# Mutating a minibinder against a Methanomicrobia thioredoxin family protein

The target is a thioredoxin family protein from Methanomicrobia.

Target sequence: MKVEIFGPEPSCVECKASLKNAKKAVKELGLDIEVVKKNVISDEGRKLGIALTPALVIDGKVIKLGSVPSKDAVKAAIERMLKMLEEEIEVVNTRIKELRR

Starting binder sequence: GEEEEKAFRLFYRVKGGSPKAAEITAEMFTDETLERIKEALLKAAIKDPELRKVGAAFYREMVDVLADSKTVYLDEDEGQGEFLAAILDAIQQ

Folding the sequences together gives this model.
Amino acid sequence: MKVEIFGPEPSCVECKASLKNAKKAVKELGLDIEVVKKNVISDEGRKLGIALTPALVIDGKVIKLGSVPSKDAVKAAIERMLKMLEEEIEVVNTRIKELRR
Amino acid sequence: GEEEEKAFRLFYRVKGGSPKAAEITAEMFTDETLERIKEALLKAAIKDPELRKVGAAFYREMVDVLADSKTVYLDEDEGQGEFLAAILDAIQQ
Repeated sequence: MKVEIFGPEPSCVECKASLKNAKKAVKELGLDIEVVKKNVISDEGRKLGIALTPALVIDGKVIKLGSVPSKDAVKAAIERMLKMLEEEIEVVNTRIKELRR
Repeated sequence: GEEEEKAFRLFYRVKGGSPKAAEITAEMFTDETLERIKEALLKAAIKDPELRKVGAAFYREMVDVLADSKTVYLDEDEGQGEFLAAILDAIQQ
């Protein structure tokens, strides 16, 4: 999982704030998640169709555009993505428990 | 009791490895093993988004095969192979 902040080069105030918030969110979760700044004028930025900055992108999905994401918003976005996977795994685990007995 | 002393046999090869076979039963998935598998899958998903997509689908498919007690042949796949290895390691502990 990678957390990306898309913005102009050099980084604007909003991009710096967004990075700080994202790094804080990742640290509070205790997860080994990379947080990086990306140039909005790049092949990746164009493929994602990013028209407003700062943009929060997690695992190649645009989460928020055009404003600084709060620490809590970044944390919630990460938690939501992980919870969906955990729920999928738990459905499978429950089925295995049924097969045992 | 259960009549499902069934096992499915898995023939597989992880990229860069030798052909292997495993016999897998539902009883091998203890509660502790299931928690280890969940932790391994979540950790892989944090590290690599591609492993997240492949791993969840692969784990679900394995359980369906287990329920049907079928013999399955899996050719190597970079994402599936690494995920399969993590699941098998969790089972063997």

All structures and effects on binding described here are computed predictions, not laboratory measurements.

## The binder's first two helices and nearby loops

The first variant changes binder Arg60 to Lys, Val63 to Ala, Glu76 to Asp and Gln93 to Asn. Predicted affinity is higher, and this becomes the baseline. In the second helix, Lys60 still lies against target Val92 but nears the like-charged target Arg95. Ala63 keeps target Ile96 while giving up the target's Val92 and Arg95. Loop positions 76 and 93 make no lasting contact, and the contacts do not explain the gain.

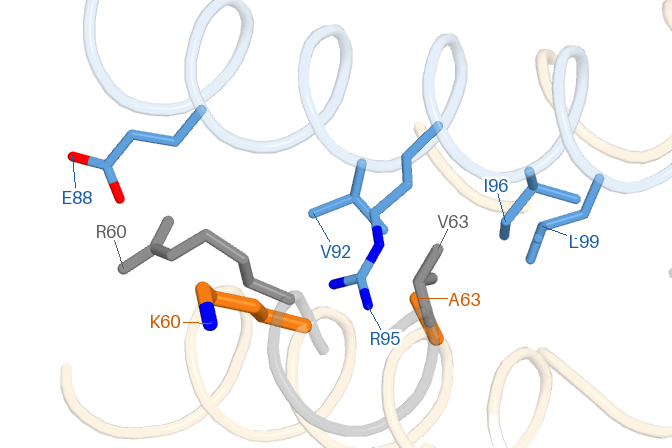
Binder Val63 to Ala and Arg60 to Lys near target Val92, Arg95 and Ile96, with old side chains gray, new ones orange and target residues blue. The close-ups each come from a single predicted structure, whose polar contacts are dashed; only those that persist from model to model count as bonds in the text.

Mutating binder Leu42 to Thr, Asp64 to Asn and Leu66 to Phe is predicted to impair binding severely. In the first helix, Leu42 covers target Leu85, Glu86 and Ile89, whereas threonine reaches only Leu85. Asn64 loses the salt bridge to target Arg95, Phe66 loses target Ile96, and binder Lys38 no longer pairs with target Glu86. Thinner hydrophobic packing is a plausible cause. The baseline stays.

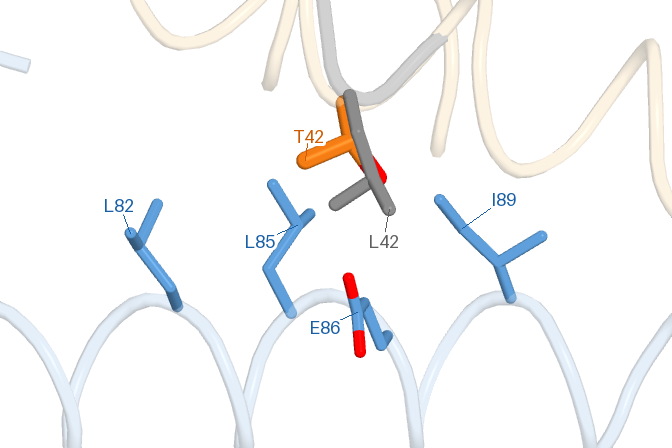
Binder Leu42 to Thr beside target Leu82, Leu85, Glu86 and Ile89.

With binder Phe29 to Met and Ala45 to Leu, predicted affinity is lower, so neither is kept. Loop residue Met29 preserves both the packing against target Ile96 and the backbone hydrogen bond to target Arg100. Leu45 loses alanine's main-chain hydrogen bond to target Met1, perhaps because a bulky residue fits poorly at this end of the first helix.

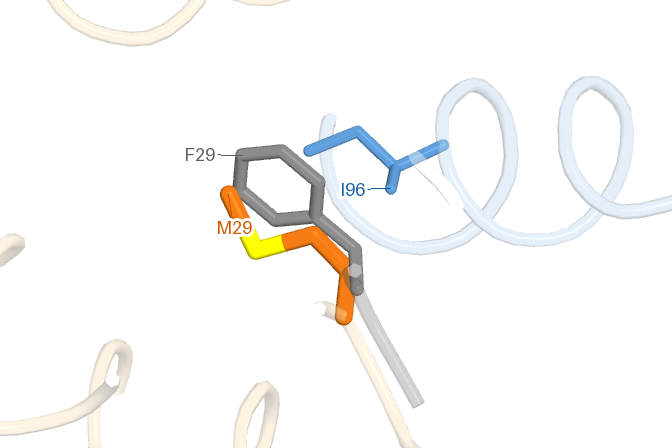
Binder Phe29 to Met beside target Ile96.

Binder Asp48 to Ser, Ala56 to Leu and Met62 to Ile are together predicted to improve binding, and all join the baseline. Ala56 only grazes the target, while leucine reaches from the second helix to rest against target Glu88. Binder Lys60 also gains a salt bridge to that glutamate and no longer crowds target Arg95. Position 48 still only brushes target Met1 and position 62 makes no stable contact, so the changes around Glu88 are the likeliest explanation, though no mutation is isolated.

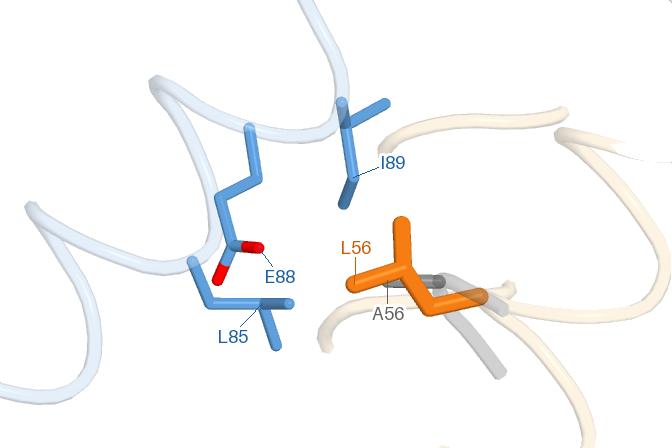
Binder Ala56 to Leu beside target Leu85, Glu88 and Ile89.

The next variant, binder Leu34 to Met, Pro49 to Ala and Ala63 to Val, is predicted to be roughly neutral and is not adopted. Met34 still covers target Asn93, Ile96 and Lys97, without the backbone hydrogen bond to Asn93. Ala49 stays against target Asp59. Val63 regains target Arg95 as binder Asp64 loses its salt bridge there. These exchanges among nonpolar residues appear tolerated.

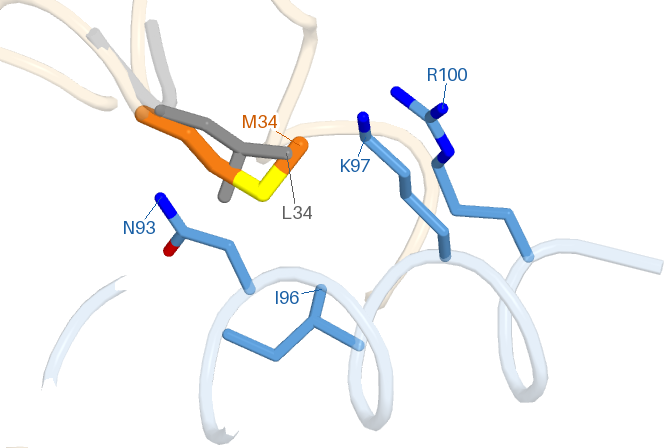
Binder Leu34 to Met beside target Asn93, Ile96, Lys97 and Arg100.

Changing binder Phe29 to Pro and Ala45 to Gly is predicted to be deleterious, and the baseline stands. Pro29 keeps the old contacts, but binder Met28 replaces Ala26 against target Leu99 and Arg100, suggesting a shifted loop. Gly45 loses the hydrogen bond to target Met1, possibly because glycine loosens the helix end.

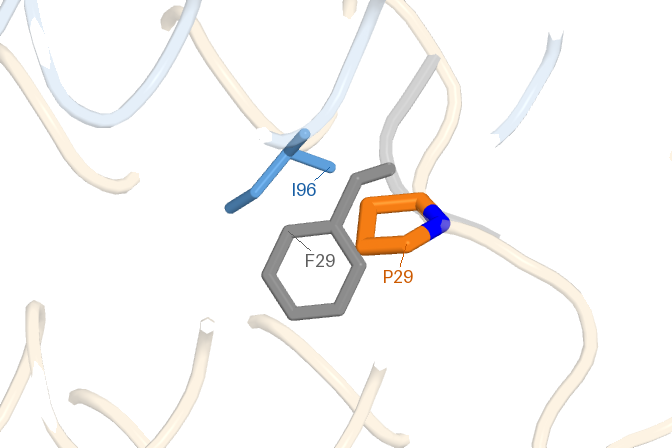
Binder Phe29 to Pro beside target Ile96.

## Binder positions outside the contact surface

Predicted affinity is higher with binder Ala21 to Glu and Lys53 to Glu, and both carry forward. Neither the strand position 21 nor the helix position 53 touches the target consistently, before or after. The binder becomes more negative, which might alter long-range electrostatics or its own fold, but the contacts offer no explanation.

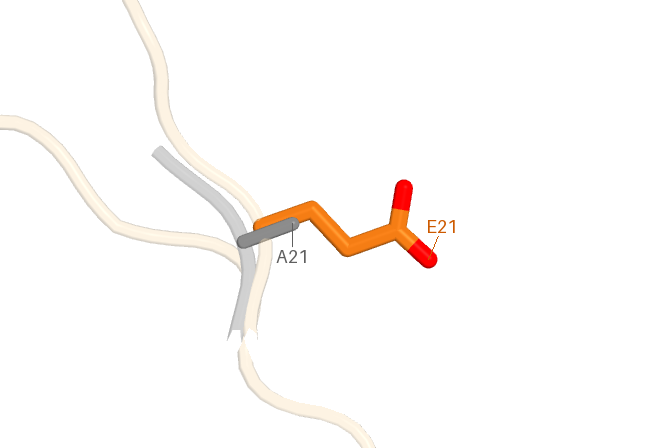
Binder Ala21 to Glu, with no target residue near enough to show.

Binder Lys20 to Glu, Thr33 to Val and Gln92 to Asn leave predicted affinity about the same and are not retained. None has a persistent target partner, although binder Leu34 loses its hydrogen bond to target Asn93. Extra negative charge thus does not seem to help automatically.

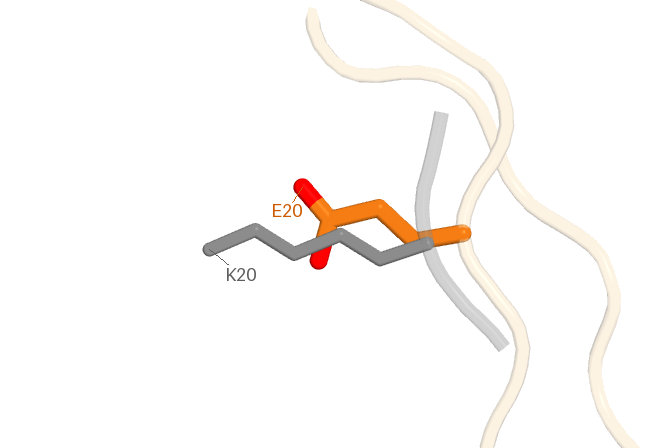
Binder Lys20 to Glu, with no target residue within drawing range.

## The target's N-terminus and long helix

For binder Ile46 to Lys, Glu50 to Lys and Gln92 to Asn, predicted affinity is much lower, and the baseline is unchanged. Lys46 keeps the main-chain bond to target Met1 and the contact with target Leu31, and adds target Leu82. The other positions remain off the interface. Lost contacts cannot explain this result, but placing a charge among leucines or reversing the charge at position 50 might.

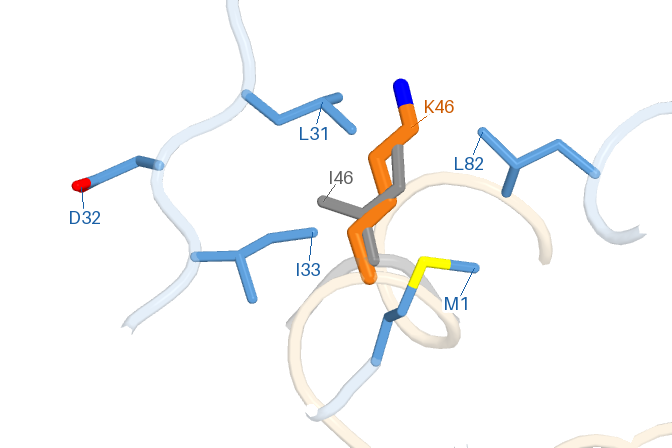
Binder Ile46 to Lys among target Met1, Leu31, Ile33 and Leu82.

Combining binder Glu2 to Tyr, Ile46 to Phe, Leu56 to Asn and Tyr59 to Met is predicted to be strongly deleterious, so the set is dropped. Tyr59 spans target Ile89, Val92, Asn93 and Ile96 and hydrogen-bonds to Asn93, while methionine only skims that surface. Asn56 trades packing against target Leu85 and Glu88 for a hydrogen bond to the latter. Phe46 adds target Leu82, and Tyr2 has no regular partner. Reduced packing by the second helix probably contributes, as may the contacts lost by binder Leu34 and Lys38.

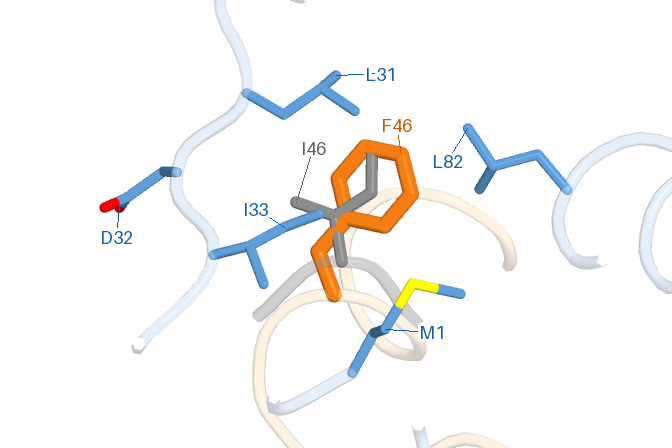
Binder Ile46 to Phe among target Met1, Leu31, Ile33 and Leu82.

Binder Lys38 to Leu, Ala45 to Ile, Pro49 to Tyr and Leu56 to Ala are predicted to impair binding greatly and are discarded. This variant cannot be placed reliably on the target, so its contacts are unknown. In the baseline, Lys38 lies across target Ile89 and forms salt bridges with target Glu86 and Glu90. Leucine cannot supply that charge, though the other mutations may matter as much.

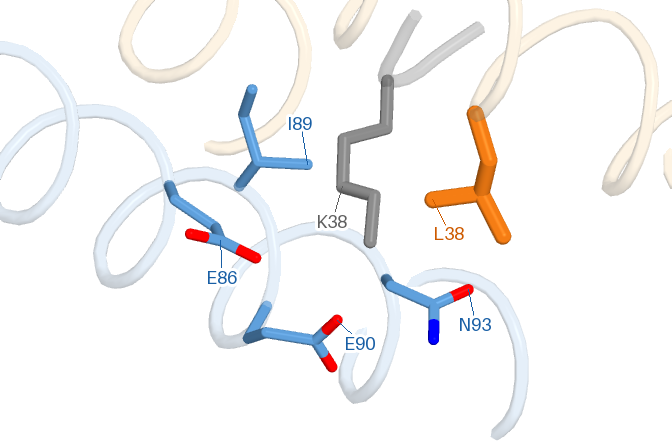
Binder Lys38 to Leu with target Glu86, Ile89, Glu90 and Asn93.

A variant with binder Ala44 to Leu and Pro49 to Lys has lower predicted affinity and is set aside. Position 44 stays off the interface. Lys49 gains a hydrogen bond to the backbone of target Asp59 but loses proline's contact with target Met1. The start of the second helix may suit a compact residue better.

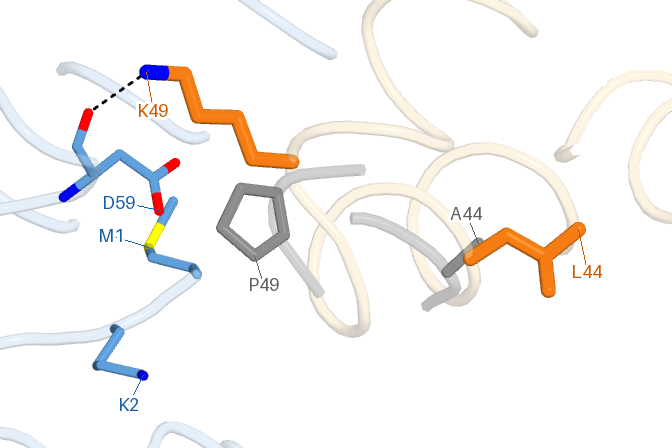
Binder Pro49 to Lys and Ala44 to Leu with target Met1, Lys2 and Asp59.

When binder Ala26 to Gln accompanies Leu56 to Asn, predicted affinity is far lower, and the baseline holds. Loop residue Gln26 keeps target Leu99 but loses target Arg100, and binder Lys6 leaves Leu99. Asn56 again exchanges packing for a hydrogen bond to target Glu88, which suggests that a polar bond substitutes poorly for leucine's nonpolar surface.

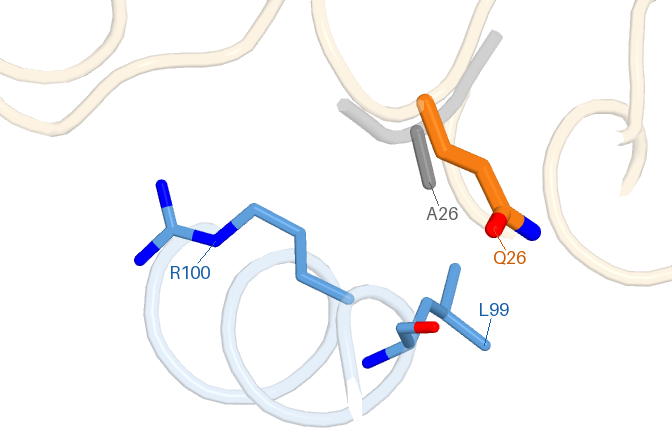
Binder Ala26 to Gln beside target Leu99 and Arg100.

Binder Ala26 to Leu, Ile46 to Val and Pro49 to Phe are predicted to be highly deleterious and are not kept. Leu26 retains its partners, Val46 adds target Ile33 and Leu82, and Phe49 loses target Met1. Bulk at position 49 may again be costly, but the contacts hardly account for so large a drop.

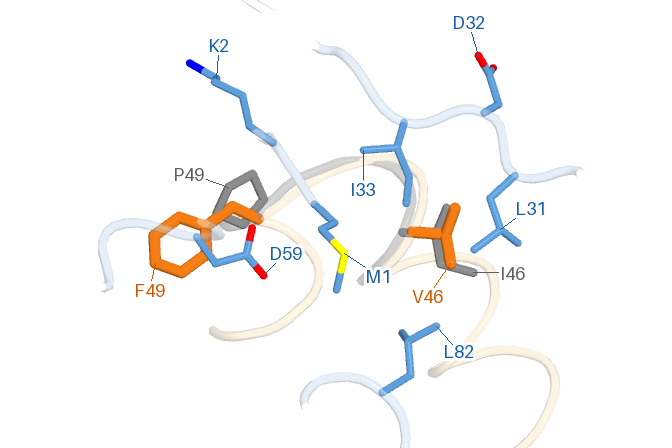
Binder Ile46 to Val and Pro49 to Phe near target Met1, Leu31, Ile33, Asp59 and Leu82.

Mutating binder Ala45 to Glu and Leu66 to Ile is predicted to impair binding sharply, leaving the baseline in place. Glu45 keeps the bond to target Met1 and touches target Leu85, but brings its negative charge close to target Asp59. Ile66 loses target Ile96, while binder Pro49 and Tyr59 lose target Asp59 and Ile89, respectively. Repulsion and poorer packing could both contribute.

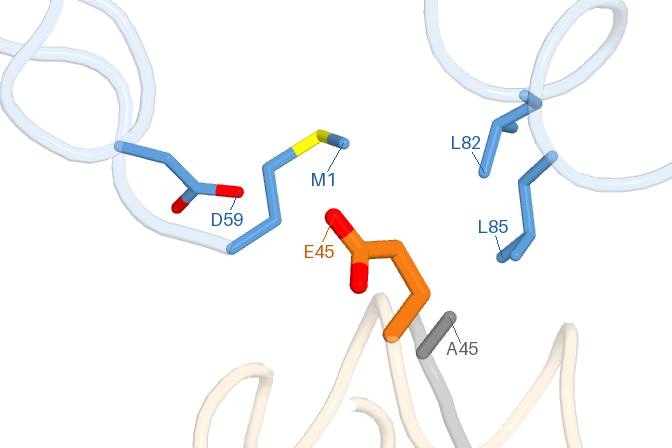
Binder Ala45 to Glu near target Met1, Asp59, Leu82 and Leu85.

## The edge around target Arg95

Binder Lys60 to Asn, Asp64 to Asn and Ala67 to Val are predicted to be about neutral, and the baseline remains. Both asparagines hydrogen-bond to target Arg95, replacing the salt bridges to target Glu88 and Arg95. Val67 still meets target Leu99, while binder Leu34 and Lys38 shed some contacts. Uncharged polar groups appear adequate along this edge.

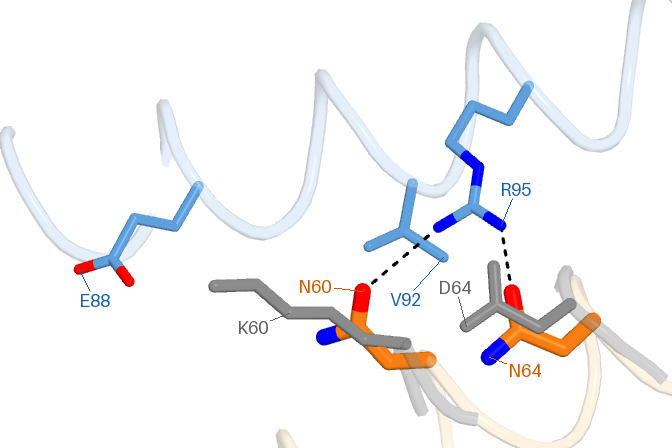
Binder Lys60 to Asn and Asp64 to Asn beside target Glu88, Val92 and Arg95.

## The whole interface

The best design carries Ala21 to Glu, Asp48 to Ser, Lys53 to Glu, Ala56 to Leu, Arg60 to Lys, Met62 to Ile, Val63 to Ala, Glu76 to Asp and Gln93 to Asn. Its predicted affinity is much higher than the starting binder's, and its interface is modelled with confidence.

Final binder sequence: GEEEEKAFRLFYRVKGGSPKEAEITAEMFTDETLERIKEALLKAAIKSPELREVGLAFYKEIADVLADSKTVYLDDDEGQGEFLAAILDAIQN

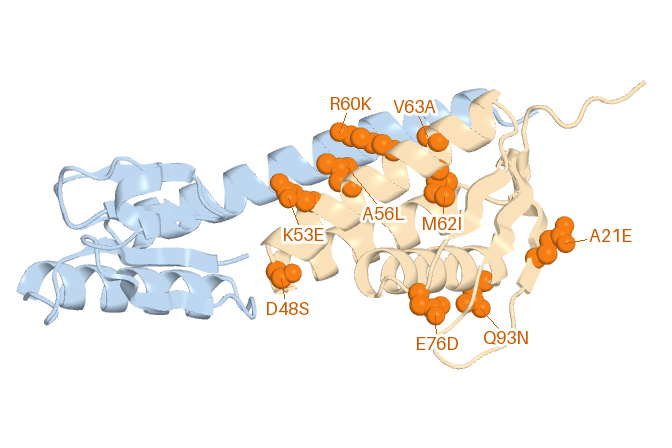
The final complex, with the target pale blue, the binder pale orange and side chains that differ from the start as orange spheres.

The predictions favor a binder that covers the target's nonpolar stripe of Leu85, Ile89, Val92, Ile96 and Leu99, using leucines at binder positions 42, 56 and 66 and a tyrosine at 59 that also bonds to target Asn93. Alongside it, binder Lys38 complements target Glu86 and Glu90. Near target Met1 they favor binder Ala45, Ile46 and a compact residue at 49, and near target Leu99 and Arg100, binder Ala26. Binder positions 60 and 64 accept charged or neutral polar side chains, and 63 and 67 accept alanine or valine.

Because the mutations come in groups, these preferences are inferences. Within that limit, the predictions favor avoiding short polar residues at binder positions 42 and 56, loss of the ring at 59, a charge at 46, bulk at 49, and glycine, bulky or acidic residues at 45.